User: The target is a DUF2095 domain-containing protein from the TACK group of archaea, possibly just one domain of it, and the binder is an antibody Fv.

Target sequence: MSEWARRAHHYLNVTGRLRGFRNLSEGQRYEVIREGILEFMRDNPIGEDEAEEALEWFLARRKIHEARVFAKVMGLRIGRRRV

Starting Fv: VH: QVQLVESGGGVVQPGRSLRLSCAASGFTFSDHNMHWIRQSPGKGLEWVAIIHRVENIRYYADSVKGRFTISRDNSKNTLYLQMNSLRAEDTAVYYCAKYRRRGGGSGSGLDVWGQGTTVTVSS VL: DIQMTQSPSTLSTSVGDRVTITCRASQSISTRLAWYQQKPGKAPKLLIYKASNLQSGVPSRFSGSGSGTEFTLTISSLQPDDFATYYCQQYNKLSTFGQGTKLEIK

Modelled complex:
């Protein structure tokens, strides 16, 4: 269970970052979430061990866009290794 | 095998600057978050800074924020600590260390440390 | 800032003794705690991560327990090689270390 991830997702919602999300291009979706996550991280440091729990939280809650962006930002992998 | 070697320590006057280096070998440096930790006789171990492997996310201890800068050069497998406006209380042995996990999976503490480099700040 | 307080600061003990060292966090850190052993002139060595997981190559006489704010390191039967200083470290947020516990021969 990741309190950090819950708070990060809440932050994205209350700042309106997810509003109109379906109408964005894939690149625009990535940047909206990346900007929001990096903004949240500036004031809310994440512990190294928390990053994996946060990713699992996003995946378990089917926050797939958040999971992909967060994994990239933190240098984590989702699922199987790619060649 | 896996090795971290610090260098750049020395004796300097208060207010001066010093740059520490940490040379890494035996592992894929770019896959790891890297830390600086310092140790003084009176204060024990004190975490100083972290730089993440991606996006160069950096955090600092309050005692050094604004004065120290952590950086890395992945092409040279080298971690740096730029120390400006040095004070007597910065006198310590400075260690670099790596996070136990490369990407993904359950985390842990710092599994490999260098031998340390000594910084002495005195008039 | 999460403060880590170790006790005792110094412990006089004998080979074969069971040793317990405690570490208290100023706020909950879940299980995000590591223990280190340090001998004079050497860098710290990781013993325990995630409060209770033994690092590879560390003797099984070392064990850790706890969650939240209270944590212990136990050495079940002290060996001569175990006289050193021990530190706890939280990595729940920006890392902080305890002040250390020096384990001395009685």
């Amino acid at each position: 269970m990741s309190e950090w991830a819950r708070r990060a997702h809440h932050y994205l919602n209350v700042t309106g970052r997810l509003r109109g999300f379906r109408n964005l291009s894939e690149g625009q979706r990535y940047e909206v979430i990346r900007e929001g996550i990096l903004e949240f991280m500036r004031d809310n440091p994440i512990g190294e061990d928390e990053a994996e729990e946060a990713l699992e939280w996003f995946l378990a809650r089917r926050k797939i866009h958040e999971a992909r962006v967060f994994a990239k930002v933190m240098g984590l992998r989702i699922g199987r290794r790619r060649v | 095998q896996v090795q971290l070697v610090e260098s750049g320590g020395g004796v300097v006057q208060p207010g001066r600057s010093l740059r520490l280096s940490c040379a890494a070998s035996g592992f894929t440096f770019s896959d790891h978050n890297m830390h600086w930790i310092r140790q003084s006789p009176g204060k024990g171990l004190e975490w100083v800074a972290i730089i993440h492997r991606v996006e160069n996310i950096r955090y600092y201890a309050d005692s050094v924020k604004g004065r120290f800068t952590i950086s890395r050069d992945n092409s040279k497998n080298t971690l740096y600590l730029q120390m400006n406006s040095l004070r007597a209380e910065d006198t310590a042995v400075y260690y670099c260390a790596k996070y136990r996990r490369r990407g993904g999976g359950s985390g842990s503490g710092l599994d490999v440390w260098g031998q340390g480099t000594t910084v002495t700040v005195s008039s | 800032d999460i403060q880590m307080t170790q006790s005792p600061s110094t412990l006089s003990t004998s080979v074969g003794d069971r040793v317990t060292i405690t570490c208290r966090a100023s706020q909950s850190i879940s299980t995000r705690l590591a223990w280190y052993q340090q001998k004079p002139g050497k860098a710290p060595k990781l013993l325990i991560y995630k409060a209770s997981n033994l690092q590879s190559g560390v003797p099984s006489r070392f064990s850790g327990s706890g969650s939240g704010t209270e944590f212990t390191l136990t050495i079940s039967s002290l060996q001569p090689d175990d006289f050193a200083t021990y530190y706890c470290q939280q990595y729940n947020k920006l890392s902080t270390f305890g002040q250390g516990t020096k384990l001395e021969i009685k």

What is the site like?

Reply: It is largely helical, with an acidic stretch (E48, D49, E50, E52, E53) and nonpolar surface from L38, M41, V73, M74 and the loop residues P45 and I46. All structures and binding outcomes here are computed rather than measured. Binder residues carry H: or L: for the heavy or light chain, target residues have no prefix, and numbering is sequential along each chain.

In the starting design, our first baseline, CDR-H2 covers much of the nonpolar surface. H:N33 and H:H35 hydrogen-bond to E48, while L:R32 pairs with D49 and E53.

User: State whether L:L94I is favourable or unfavourable for binding.

Reply: Neither; it looks neutral in the prediction. This CDR-L3 leucine rests against P45. Isoleucine keeps that contact and also reaches I46, with no evident benefit, so the baseline stays.

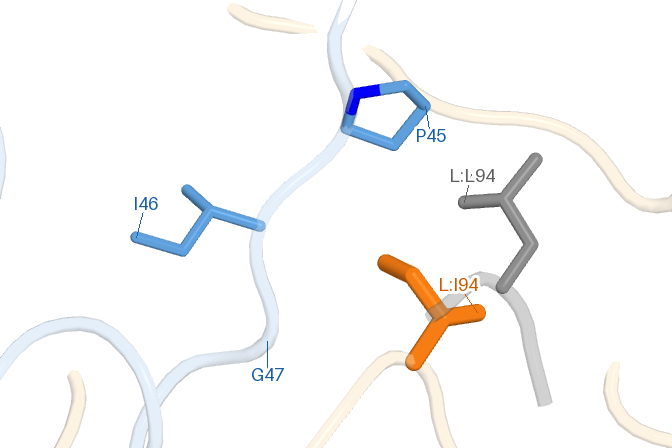
L:L94I beside P45, I46 and G47, with the old side chain gray, the new one orange and target residues blue. In every panel, a dashed line is a polar contact in that particular model; the text counts only contacts that most of the models share.

User: Would H:Y59E disrupt binding to the target?

Reply: Yes, binding is predicted to be severely disrupted. The CDR-H2 tyrosine lies against P45 and hydrogen-bonds to the M41 backbone. The variant cannot be placed reliably, but a charged glutamate is plausibly a poor substitute for a ring on this nonpolar patch.

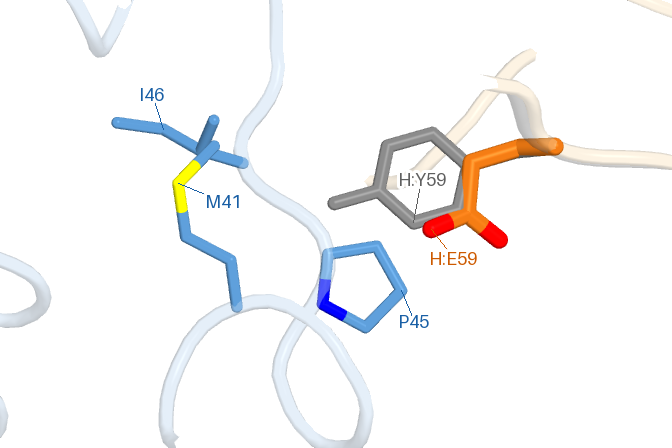
H:Y59E laid onto the earlier design's pose, near M41, P45 and I46.

User: Is binding preserved in the H:I57F/H:Y59F variant?

Reply: No, predicted binding is greatly reduced. In the baseline, H:I57 of CDR-H2 sits against L38 and M41. Phenylalanine may be too bulky there, and at H:59 it lacks the hydroxyl for bonding to M41. With both changed together and no dependable pose, neither can be singled out.

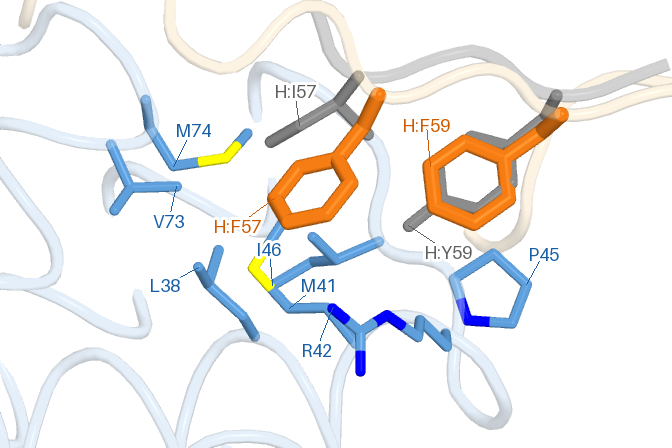
H:I57F/H:Y59F among target residues including L38, M41 and P45.

User: Rate H:R53F/H:Y99D as a modification to the binder.

Reply: Most likely very harmful to predicted binding. H:R53 in CDR-H2 bonds to the G75 backbone, and H:Y99 in CDR-H3 leans on E48. The variant's placement is uncertain. Aspartate near E48 could be repelled, and phenylalanine cannot make arginine's hydrogen bond, but this step does not separate the effects.

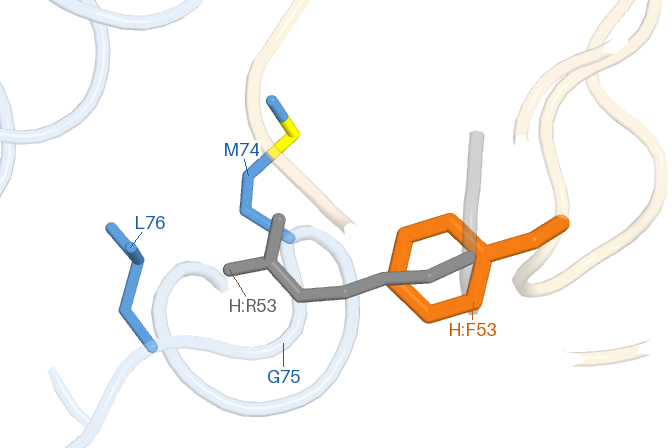
The H:R53F change near M74, G75 and L76.

User: Predict the direction in which H:Y59L shifts affinity for the target.

Reply: Downward; predicted affinity drops steeply, and no trustworthy pose emerges. Leucine is nonpolar but has neither tyrosine's ring for P45 nor its hydroxyl for M41. Since glutamate also fares badly, the position seems to need tyrosine's particular shape and bonding. The starting design remains the baseline.

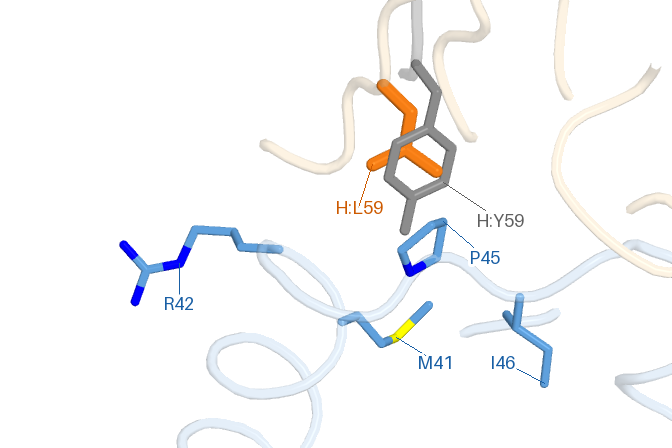
H:Y59L beside M41, R42, P45 and I46.

User: Is L:K93P favourable or unfavourable for binding?

Reply: Strongly favourable in the prediction, and it becomes the baseline. The CDR-L3 lysine gives up a salt bridge with E50, and proline settles against P45 and I46. The pose shifts too: H:H52 gains M41 and V73, H:R53 trades its backbone partner G75 for K72, and H:I50 and H:E55 lose touch with E48 and V73, respectively. Nonpolar contact and a stiffer loop may be worth more here than a flexible lysine's charge pair.

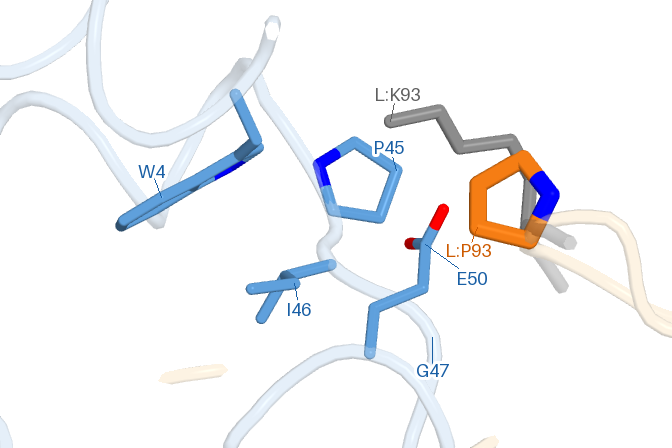
L:K93P with W4, P45, I46, G47 and E50.

User: Would H:R53F alone disrupt binding on this baseline?

Reply: Yes, modelled binding weakens, so the change is not kept. Here arginine hydrogen-bonds to the backbones of K72 and V73 and lies against M74 and G75. Phenylalanine retains only M74. In CDR-H3, H:G104 gains a bond to M74, but H:R101 and H:G107 lose theirs to G75 and D49. The ring apparently cannot replace such a well-engaged arginine.

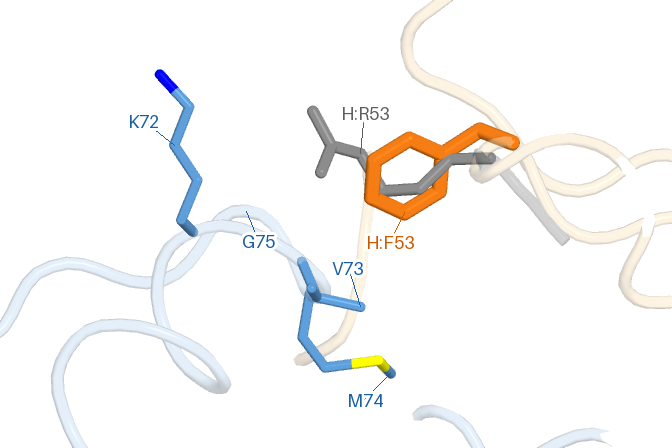
H:R53F beside K72, V73, M74 and G75.

User: Is binding preserved with H:Y99R/H:G103F?

Reply: Preserved and improved, by prediction, and both CDR-H3 changes join the baseline. Where tyrosine only leaned on E48, H:R99 also bonds to its backbone and forms salt bridges with E48 and D49, a natural match for this acidic stretch. H:F103 reaches R82, whereas glycine had no lasting contact. Either change could account for the gain. Among other adjustments, H:G104 gains a backbone bond with G75 and H:R53 loses its bond to K72.

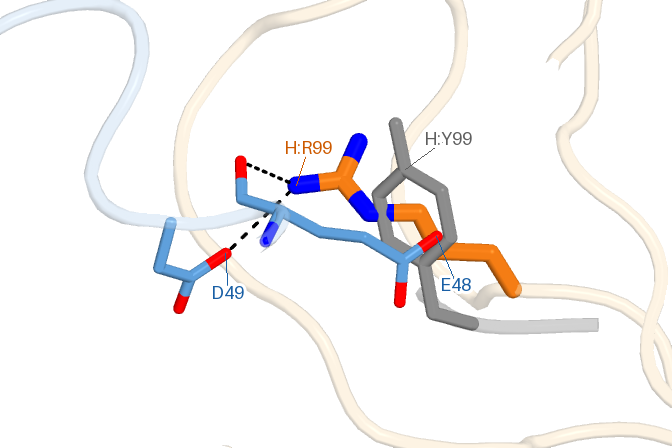
The H:Y99R change beside E48 and D49.

User: Rate H:E55S/H:S106Y for its effect on binding.

Reply: Harmful, most likely, with a large predicted loss. In CDR-H2, H:E55 pairs with R34 and contacts V73, while serine merely grazes V73. In CDR-H3, H:S106 hydrogen-bonds to E52 and the D49 backbone, while tyrosine just rests on E52. H:R99 also loses its salt bridge with D49. Both changes remove polar interactions, so the cost may be shared.

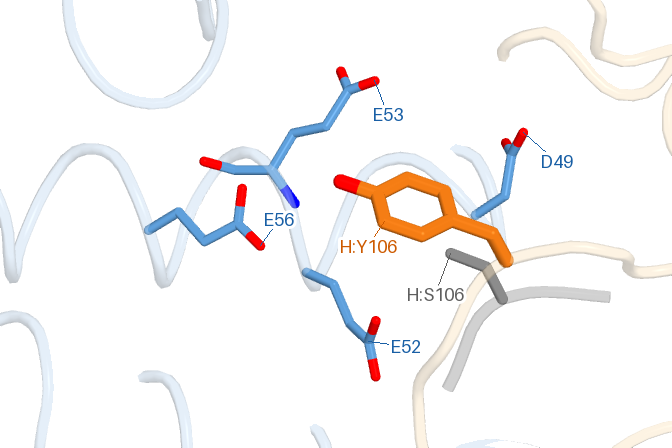
The H:S106Y change with D49, E52, E53 and E56.

User: Which way does H:I57L/H:R99N shift affinity?

Reply: Downward; affinity is expected to fall sharply. Leucine still contacts L38 and M41, but asparagine makes none of arginine's steady contacts with E48 and D49. H:N33 and H:H35 lose their bonds to E48 as well. That casts suspicion on H:R99N, although this step does not isolate it.

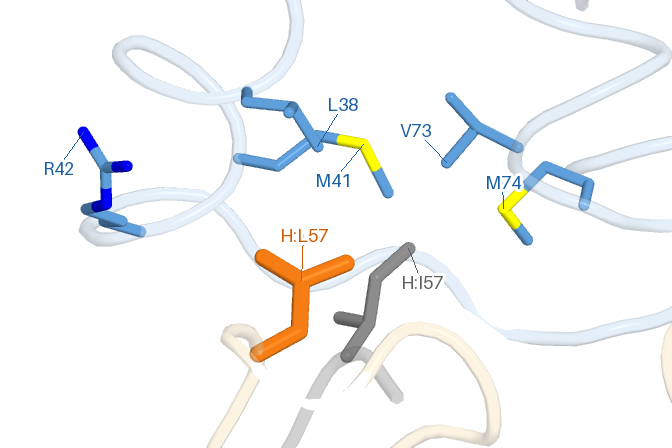
The H:I57L change among target residues including L38 and M41.

User: State whether H:S108G is favourable or unfavourable.

Reply: Highly unfavourable for predicted binding. This CDR-H3 serine bonds to D49 through both backbone and side chain, and glycine keeps only the backbone bond. H:H35, H:I50 and H:R99 each lose an interaction with E48 too. The hydroxyl may help hold the loop in a shape that serves its neighbours.

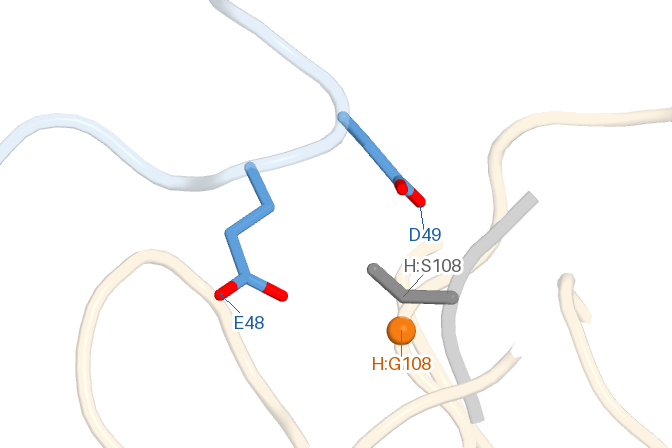
H:S108G beside E48 and D49.

User: Would H:G109Q disrupt binding?

Reply: Yes, badly, according to the prediction. This CDR-H3 glycine has no lasting target contact, and glutamine only brushes E48. Yet the pose moves, and H:N33 and H:H35 lose their bonds to E48, while new contacts form with M41, V73 and M74. Glycine may provide room or a backbone shape that the arrangement around E48 needs.

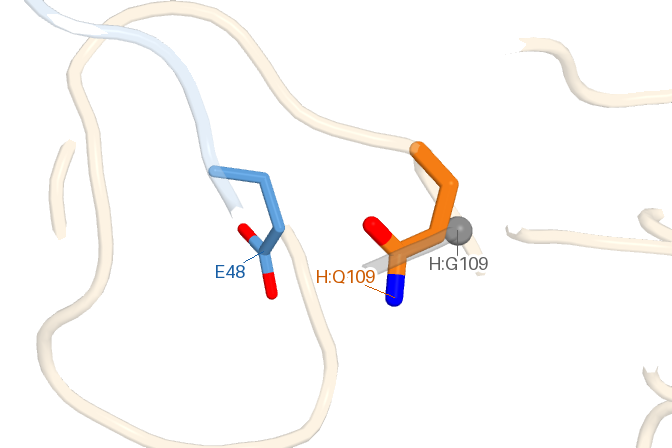
H:G109Q near E48.

User: Is binding preserved if H:R53F is made on the current baseline?

Reply: Preserved and improved in the model, and this variant becomes the baseline. By now arginine only skims G75, whereas phenylalanine lies against both M74 and G75. Before H:Y99R/H:G103F, the same change sacrificed hydrogen bonds to the target backbone and lowered predicted binding. Its value seems to depend on how much the arginine is already doing.

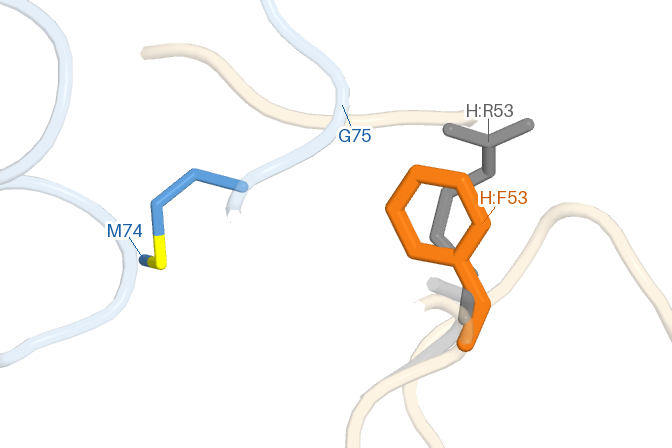
H:R53F beside M74 and G75.

User: Rate H:F53R/L:P93K as a modification.

Reply: Most likely harmful; computed binding falls a long way. Both positions revert to their starting residues. Arginine gives up M74 and hardly reaches G75, while lysine regains E50 at the expense of P45 and I46. H:S108 also loses its bonds to D49. The result agrees with the separate gains from phenylalanine and proline, and both stay.

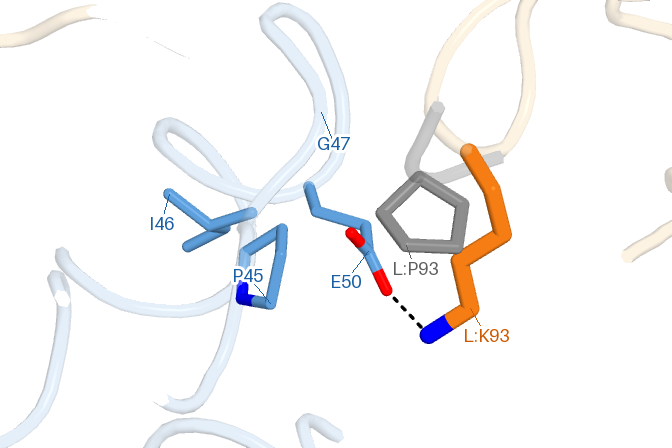
The L:P93K change with P45, I46, G47 and E50.

User: Predict the direction in which H:G105S shifts affinity.

Reply: Downward; predicted affinity drops. This CDR-H3 glycine sits lightly against E48, D49, E52 and L76, and serine grazes only D49. The bonds from H:R99 to the E48 backbone and from H:G107 to D49 disappear, suggesting that even a small side chain disturbs the loop's fit.

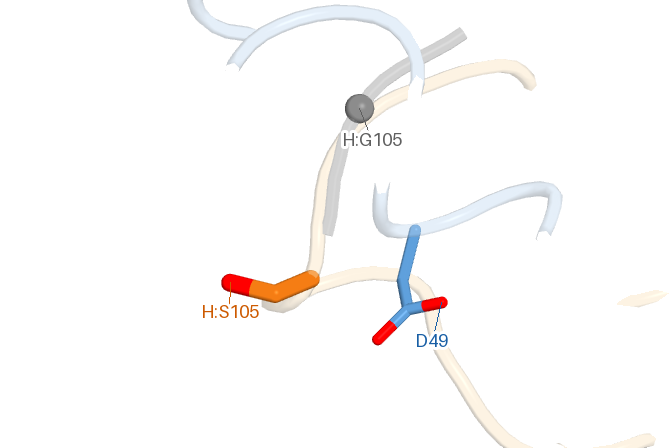
H:G105S near D49, with the old binder laid onto the new pose.

User: Is H:S108H favourable or unfavourable?

Reply: Unfavourable, by a wide predicted margin. Histidine loses both of serine's hydrogen bonds to D49 and makes only glancing contact with it. With glycine also faring poorly, the position appears to need a small side chain bearing a hydroxyl.

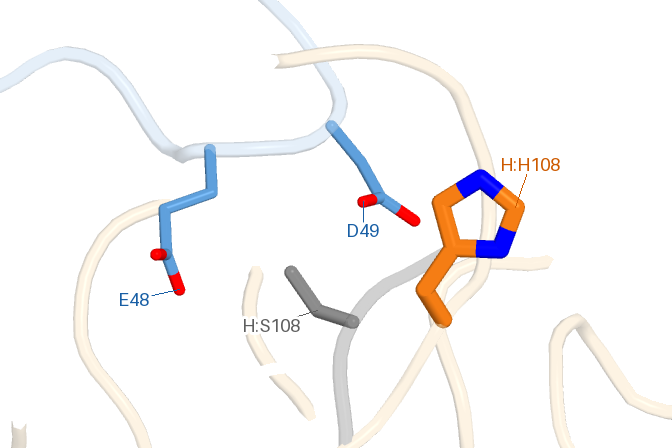
H:S108H beside E48 and D49.

User: Would H:S106K disrupt binding?

Reply: Yes, binding is predicted to weaken. Serine now bonds to E52 through backbone and side chain, while lysine finds no stable partner, and H:G107 loses its bond to D49. Positive charge near an acidic surface is evidently not enough. Like tyrosine, lysine may be too large to reproduce serine's close hydrogen bonding.

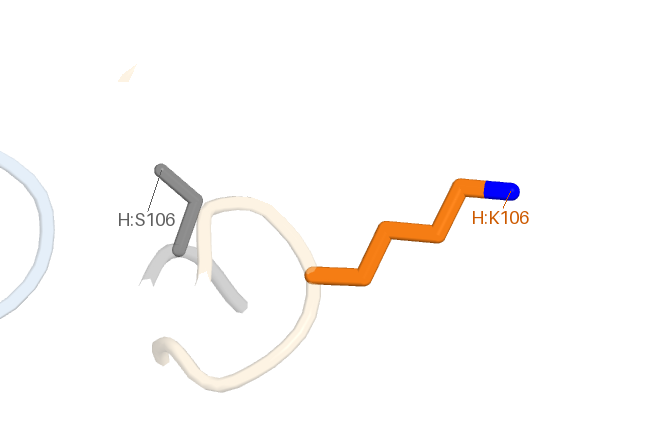
H:S106K with the old binder laid onto the new pose and no target residue close enough to draw.

User: Which design is best overall?

Reply: The one carrying H:R53F/H:Y99R/H:G103F/L:K93P. Its predicted binding is far better than that of the starting design, and its interface is modelled with confidence.

Final Fv: VH: QVQLVESGGGVVQPGRSLRLSCAASGFTFSDHNMHWIRQSPGKGLEWVAIIHFVENIRYYADSVKGRFTISRDNSKNTLYLQMNSLRAEDTAVYYCAKRRRRFGGSGSGLDVWGQGTTVTVSS VL: DIQMTQSPSTLSTSVGDRVTITCRASQSISTRLAWYQQKPGKAPKLLIYKASNLQSGVPSRFSGSGSGTEFTLTISSLQPDDFATYYCQQYNPLSTFGQGTKLEIK

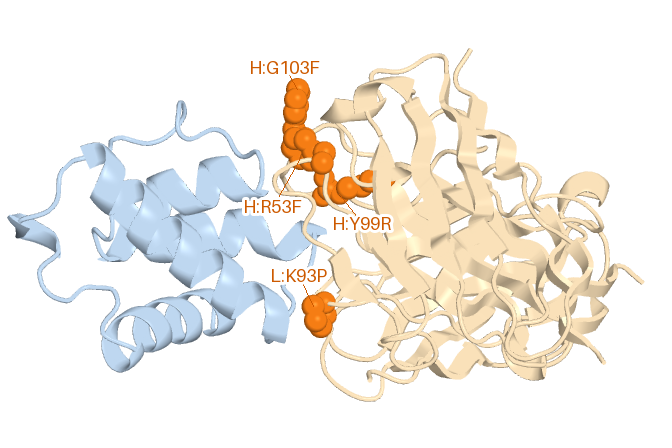
The whole final complex, with the target pale blue, the binder pale orange and side chains that differ from the start as orange spheres.

User: What does this target want from a binder?

Reply: At the acidic stretch, the predictions favour well-placed hydrogen-bond donors and positive charge. H:R99 pairs with E48 and D49, H:N33 and H:H35 bond to E48, and L:R32 pairs with E50 and E53. Small serines suit H:106 and H:108, where they bond to E52 and D49, with glycines at H:105 and H:109 apparently letting the loop fit.

On the nonpolar surface, they favour proline at L:93 against P45 and I46, tyrosine at H:59 against M41 and P45, and phenylalanine at H:53 against M74 and G75, though that last gain appears only with H:Y99R/H:G103F present. Leucine and isoleucine serve about equally at L:94. H:I57 covers L38 and M41, and H:E55 pairs with R34, but neither is changed on its own.

The predictions argue against replacing H:Y59, enlarging the small residues at H:105, H:106, H:108 or H:109, or removing the H:S108 hydroxyl. Many of the largest predicted losses come with broken hydrogen bonds to E48 and D49, so that network is the one to protect.